# Shaping a minibinder against an HxlR-type helix-turn-helix protein

The target is a bacterial protein containing an HxlR-type helix-turn-helix (HTH) domain, and the sequence used here may represent only one domain of it.

Target sequence: MRSTCPISQTLEILGDRWTLLIIRDLMFFGKSQYKELLSSPEKISTNILADRLKRLEQSGIIEKTSYQDNPPRYEYHLTQKGQGLRPLMREVTTWGMEHIENTEIPLDALNKETSKNEPPA

Starting minibinder: PSRKALRLARRVERGLARAPQIRKKVHRRFMRDPTPDTLREIILWLKMFGVVPESVLDEIERELN

Predicted starting complex, target first:
Amino acid sequence: MRSTCPISQTLEILGDRWTLLIIRDLMFFGKSQYKELLSSPEKISTNILADRLKRLEQSGIIEKTSYQDNPPRYEYHLTQKGQGLRPLMREVTTWGMEHIENTEIPLDALNKETSKNEPPA
Amino acid sequence: PSRKALRLARRVERGLARAPQIRKKVHRRFMRDPTPDTLREIILWLKMFGVVPESVLDEIERELN
């Protein structure tokens, strides 16, 4: 453990180029299956995706459930702890949209799944 | 282009006065295909991120439908 700083401890979980993108896909893009997560526009490799999903599960941020038995297939979902990252993801997104020129609204990915999974009021 | 969608898009943009680069990006994306469907999609995105009060977005969305 490098320090007790909450920023430092958060980086031990989220501090790489892939983990927040996986959370983005689960939280905002309506993805849940491994193959959907693998098809990200950033082109995450299978080895990195598998490693990051394992770490997120061990951290209690995601969980997996079986939706098919033969062959077994799994869906990944944010836990209540994982859903608690929503304000952070909002701030990262709005900061990036406001301060980084080469960002755009990702409507195509959002429309595909988000309206189907929109939470009730 | 729909004049109603253009008017309602301006209302969305007024809600972004404190985030001028987001406003510019919303404007640019809407003008690429300035239809009620595009504006609905932009509203959905904005609701998820809380940049504009949801009640304002709900009113605009209701007028689109």

The site on the target combines helices and loops. It offers nonpolar side chains, including F28, M97, I105, L107 and L110, alongside polar and charged ones such as R90, T93, E98, T103 and E104. The 65-residue binder meets this surface mainly through its helices 2 and 3.

All structures and binding effects described here are computed predictions, presumably sensible estimates but not measurements. Each mutant is made from, and compared with, the working design, meaning the best design up to that point.

## The end of helix 3 and the face of helix 2

The replacement F49I strengthens the modelled interaction. In helix 3 of the binder, F49 rests against target F28, R90 and T93, whereas I49 lies against T93 and T94. Binder V51 also reaches target T94, while binder I42 leaves target L107. A compact, branched side chain may fit beside these threonines more comfortably than an aromatic ring. I49 enters the working design.

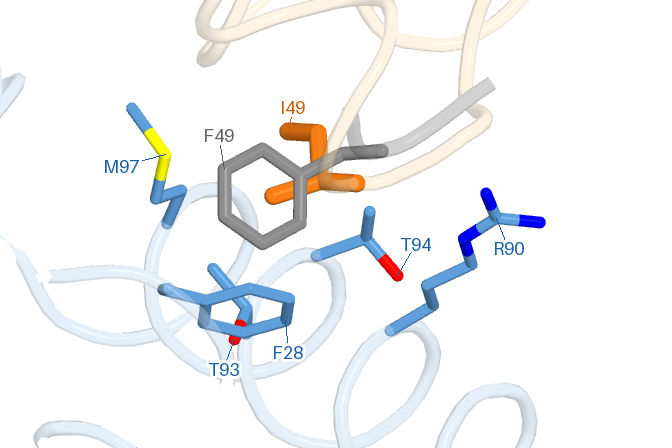
F49I is shown with the old side chain in gray, the new one in orange, and target F28, R90, T93, T94 and M97 in blue. Throughout, dashed lines are the polar contacts of just the one model drawn; the text follows the consensus of the predictions, so the two can differ.

With R29T, in helix 2, the predicted interaction gets stronger. Arginine lies against target L107, and threonine touches I105 as well, suggesting that a short, uncharged residue suits this nonpolar patch. Binder R32 gains a salt bridge to target E104, and binder I42 meets target I105. In exchange, binder E41 loses target L107, and binder I49 and V51 lose target T94. T29 is carried forward.

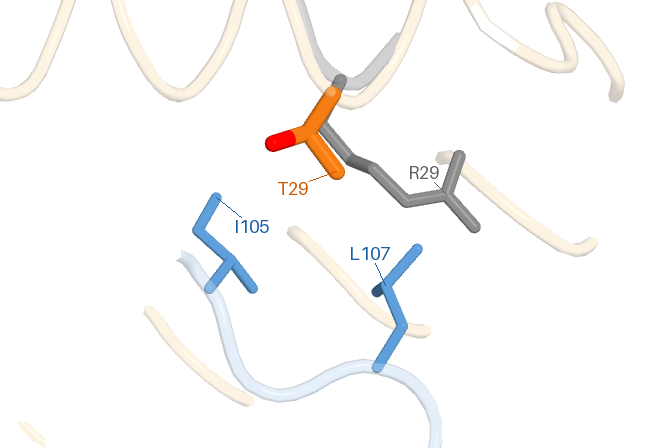
R29T is shown beside target I105 and L107.

At the same position, T29L weakens the modelled interaction. Leucine still touches target I105 and L107, but the packing of binder K25 against target M97 and of binder I42 against target I105 disappears. Its extra bulk probably disturbs the neighboring fit, despite its greater hydrophobicity. The working design keeps threonine.

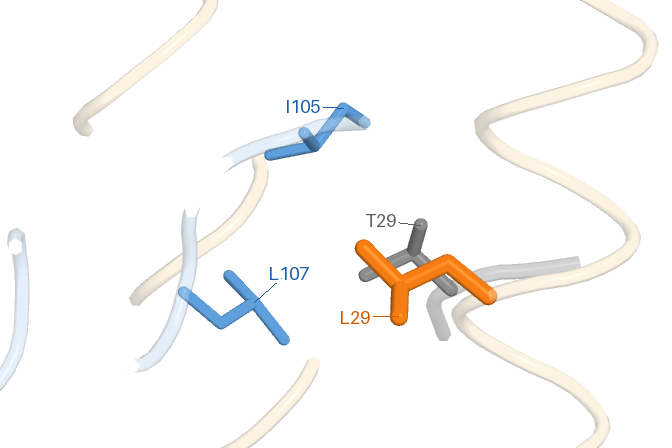
T29L appears with target I105 and L107.

## Helix 3 and the following loop

The M48G mutant has a much weaker predicted interaction. Binder M48 nestles against target F28 and L110 and makes a backbone hydrogen bond to target R90, whereas glycine only grazes F28. Binder I42, L44 and W45 also lose contacts, although V51 gains one. The likely cost is a gap in the nonpolar packing, perhaps compounded by glycine's tendency to destabilize helices. M48 stays.

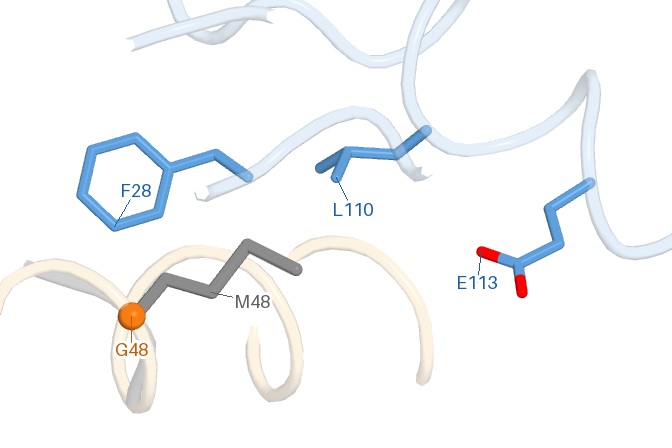
M48G is drawn with target F28, L110 and E113.

G50W, in the loop after helix 3, makes the modelled interaction much weaker. Glycine scarcely reaches target R90, while tryptophan lies against both P87 and R90. However, binder K47 loses its backbone hydrogen bond to R90, and binder L44 and W45 part from target L110 and M97, respectively. The large ring may displace its neighbors, or the loop may need a backbone shape that favors glycine. G50 is retained.

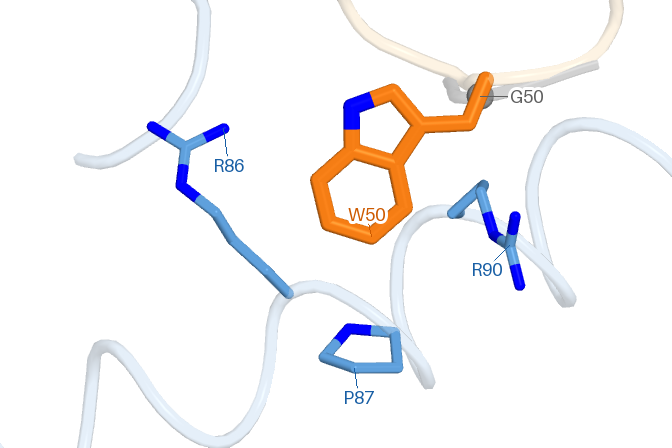
G50W is shown near target R86, P87 and R90.

## Helix 2 along the target loop

The computed interaction weakens with V26L. Both side chains touch target I105, but in the mutant binder I42 loses that same residue and binder L44 loses target L110, while binder V51 gains target T94. Leucine is only one carbon larger than valine, so space here appears to be tight. The replacement is set aside.

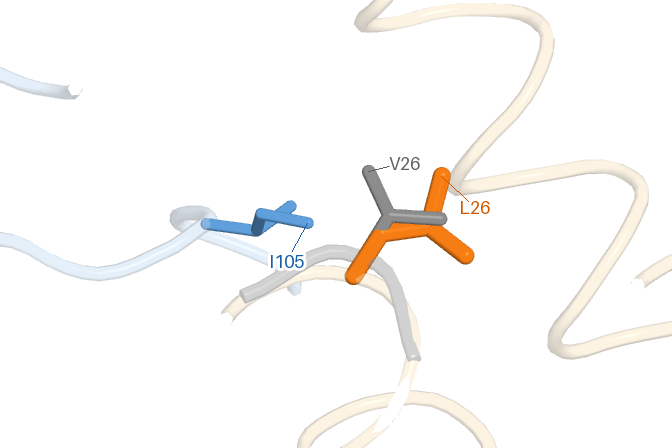
V26L appears next to target I105.

R28S leaves the modelled interaction essentially unchanged. Binder R28 only skirts target T103 and E104, and serine makes no lasting contact. The salt bridge from binder R32 to target E104 and the contact of binder L44 with target L110 also disappear, at little apparent cost. The working design keeps R28.

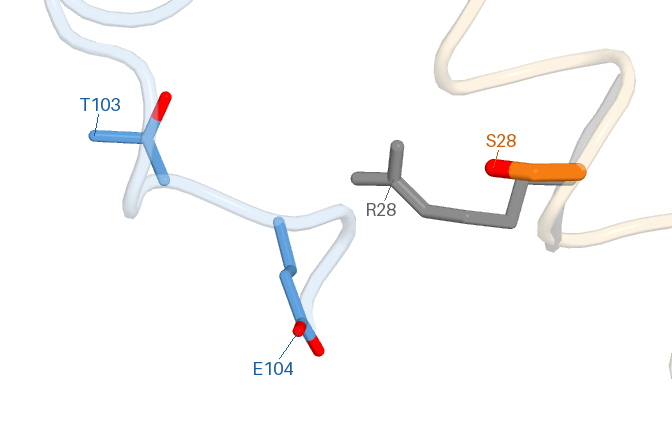
R28S is drawn with target T103 and E104.

For R28K, the predicted strength is also about the same. Lysine preserves the positive charge but finds no stable partner, while binder I49 and V51 pick up target T94. Since arginine, serine and lysine fare alike, position 28 seems to contribute little. Lysine is not adopted.

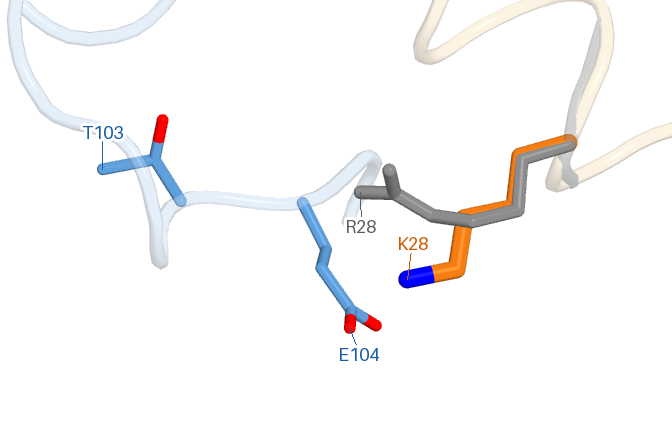
R28K is shown alongside target T103 and E104.

V26R greatly weakens the modelled interaction. Valine sits against target I105, but the mutant cannot be placed reliably on the target, so its contacts are unknown. A long, charged side chain plausibly fits poorly in a nonpolar space where even leucine is disfavored. V26 remains.

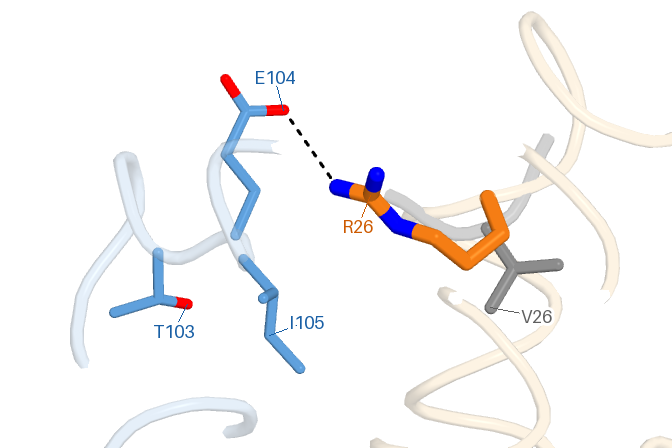
V26R appears with target T103, E104 and I105.

The replacement R32K makes no appreciable difference to the predicted interaction. Binder R32 forms a salt bridge with target E104, whereas lysine has no persistent contact. Exposed salt bridges often add little because water competes for both charges, and that may be the case here. The working design is unchanged.

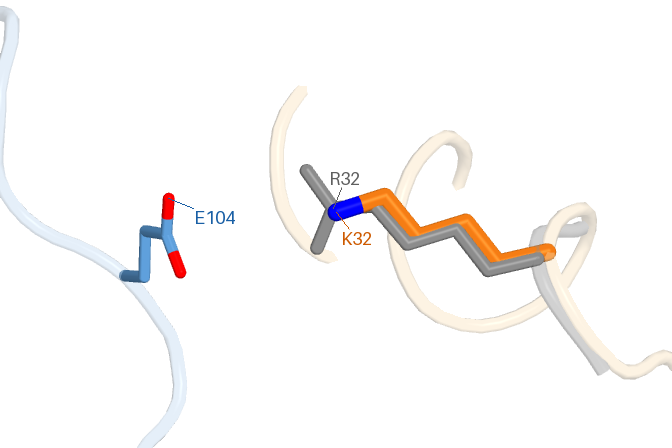
R32K is drawn with target E104.

With K25L, the modelled interaction gets weaker. Binder K25 hydrogen bonds to the backbone of target M97, I100 and T103, bonds to the T103 side chain, and lies against M97 and T103. Of these contacts, leucine keeps only the packing against M97. Binder W45 and I49 gain packing, while binder K47 loses its bond to target R90. The added packing apparently cannot replace an amino group held among backbone carbonyls, and K25 is kept.

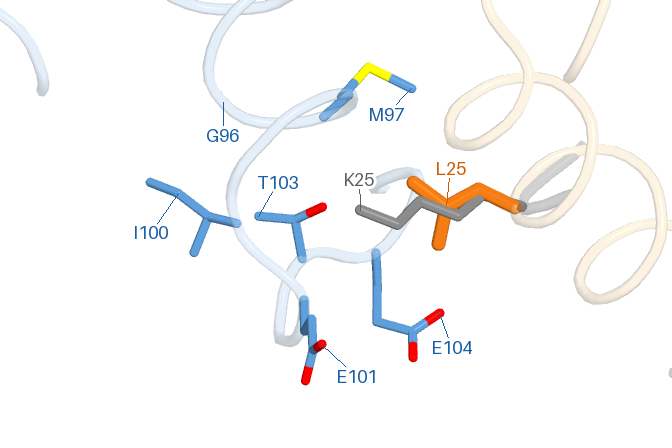
K25L is shown among target G96, M97, I100, E101, T103 and E104.

## Across the binding faces of helices 2 and 3

K47G, in helix 3, leaves the computed interaction about as strong as before. The backbone hydrogen bond to target R90 gives way to a glancing contact, while binder I49 and V51 gain target T94. These changes may offset each other, or the bond may matter little. K47 stays in the working design.

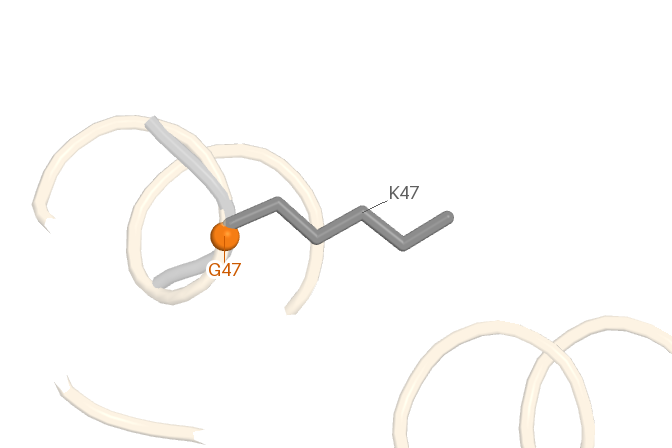
K47G is shown with no target residue near enough to be drawn.

In helix 2, T29M produces a much weaker modelled interaction. Methionine keeps the contacts with target I105 and L107 and adds E104, but binder L44 loses target L110 and binder W45 loses target M97. Arginine, leucine and methionine all fare worse than threonine here, which suggests that a short side chain lets the surrounding surfaces fit together. T29 is retained.

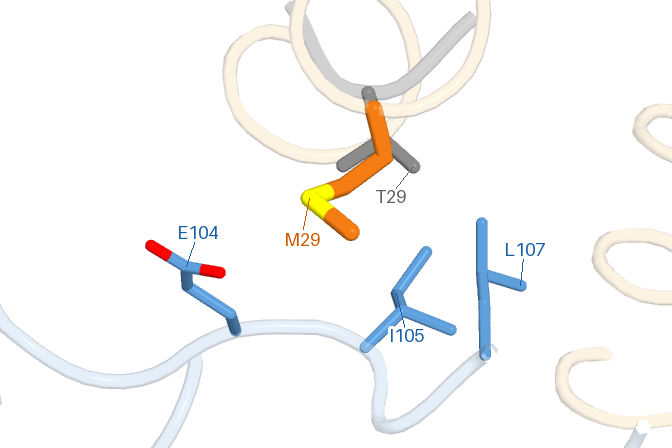
T29M appears beside target E104, I105 and L107.

The predicted interaction weakens sharply with I22Y. In helix 2, binder I22 rests against target M97 and E98 and makes a backbone hydrogen bond to E98. The mutant yields no dependable bound arrangement, so crowding by the larger tyrosine ring is only a possible explanation. Isoleucine stays.

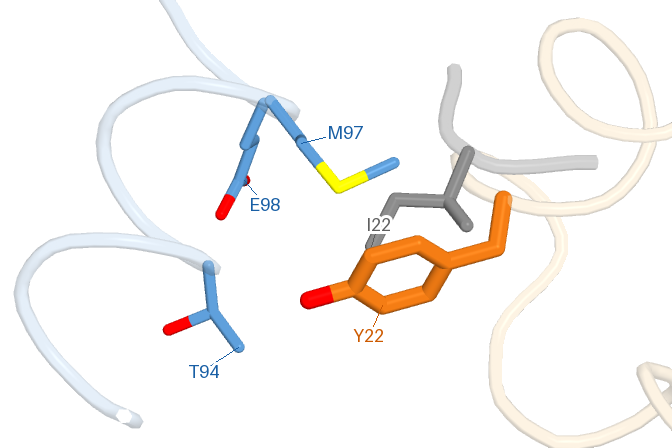
I22Y is drawn with target T94, M97 and E98.

P20F, earlier in helix 2, makes the modelled interaction much weaker. Proline just brushes target E98, whereas phenylalanine forms a backbone hydrogen bond to it, and binder I49 and V51 gain target T94. These contacts do not explain the result. Proline often helps to start a helix, so its role may be structural. P20 is kept.

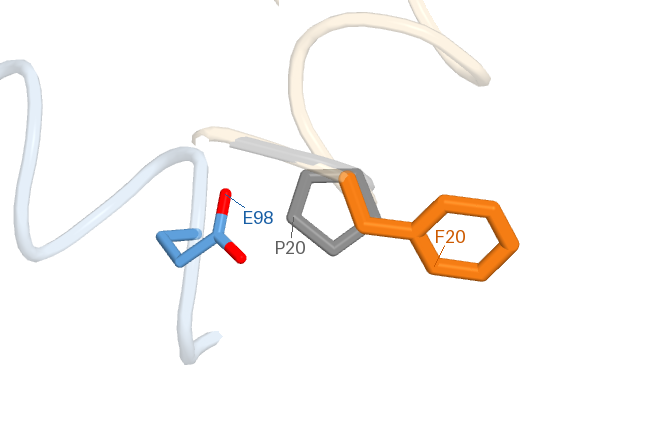
P20F is shown next to target E98.

E41K, in helix 3, gives a stronger modelled interaction. Glutamate touches target N111, whereas lysine lies against target L107 and L110. Binder W45 also gains target F28 and F29. The longer hydrocarbon stem of lysine probably covers the leucines better, although the reversal of charge may contribute too. K41 joins the working design.

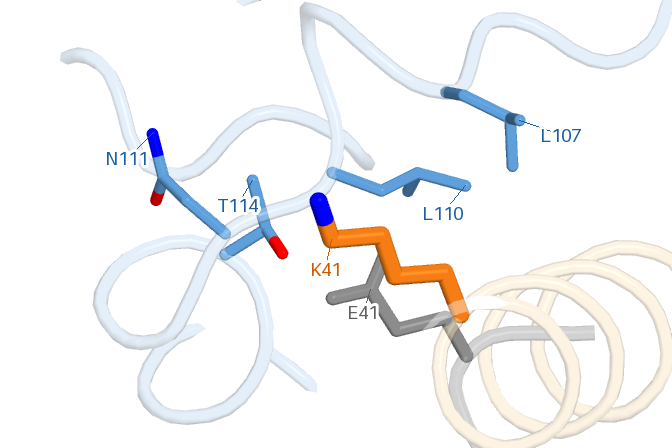
E41K appears with target L107, L110, N111 and T114.

## The whole interface

The best design of the series carries F49I, R29T and E41K, and its predicted interaction is much stronger than that of the starting binder.

Final minibinder: PSRKALRLARRVERGLARAPQIRKKVHRTFMRDPTPDTLRKIILWLKMIGVVPESVLDEIERELN

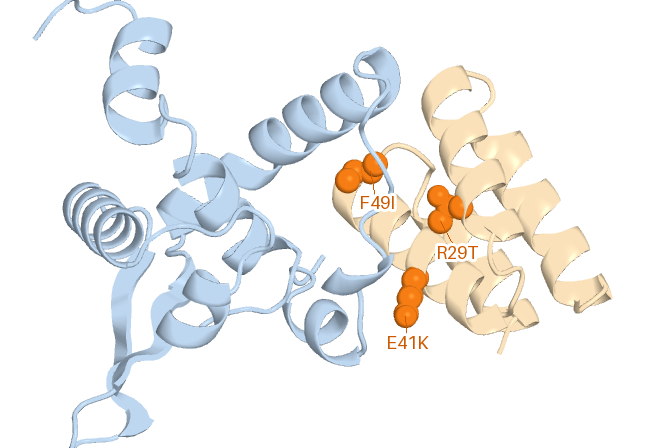
The final complex shows the target in pale blue and the binder in pale orange, with side chains that differ from the start as orange spheres.

On binder helix 2, the predictions favor compact, branched side chains: I22 against target T94, M97 and E98, V26 against target I105, and T29 against target I105 and L107. Among them, binder K25 supplies a polar anchor to the target backbone. Binder Q21 also bonds to target E98, though it is never varied.

On binder helix 3, they favor K41 along target L107 and L110, M48 against target F28 and L110, and isoleucine over phenylalanine at position 49, beside target T93. Binder W45 spans the nonpolar surface from target F28 to I105 and L110, but its importance is inferred from contacts alone.

Binder positions 28, 32 and 47 tolerate the replacements tried. The predictions argue against larger side chains at binder positions 22, 26 and 29, against removing the amino group of K25 or the side chain of M48, and against aromatic rings in place of P20 or G50. Overall, they favor close nonpolar packing around a lysine anchor, with each side chain sized so that its neighbors can still reach the target.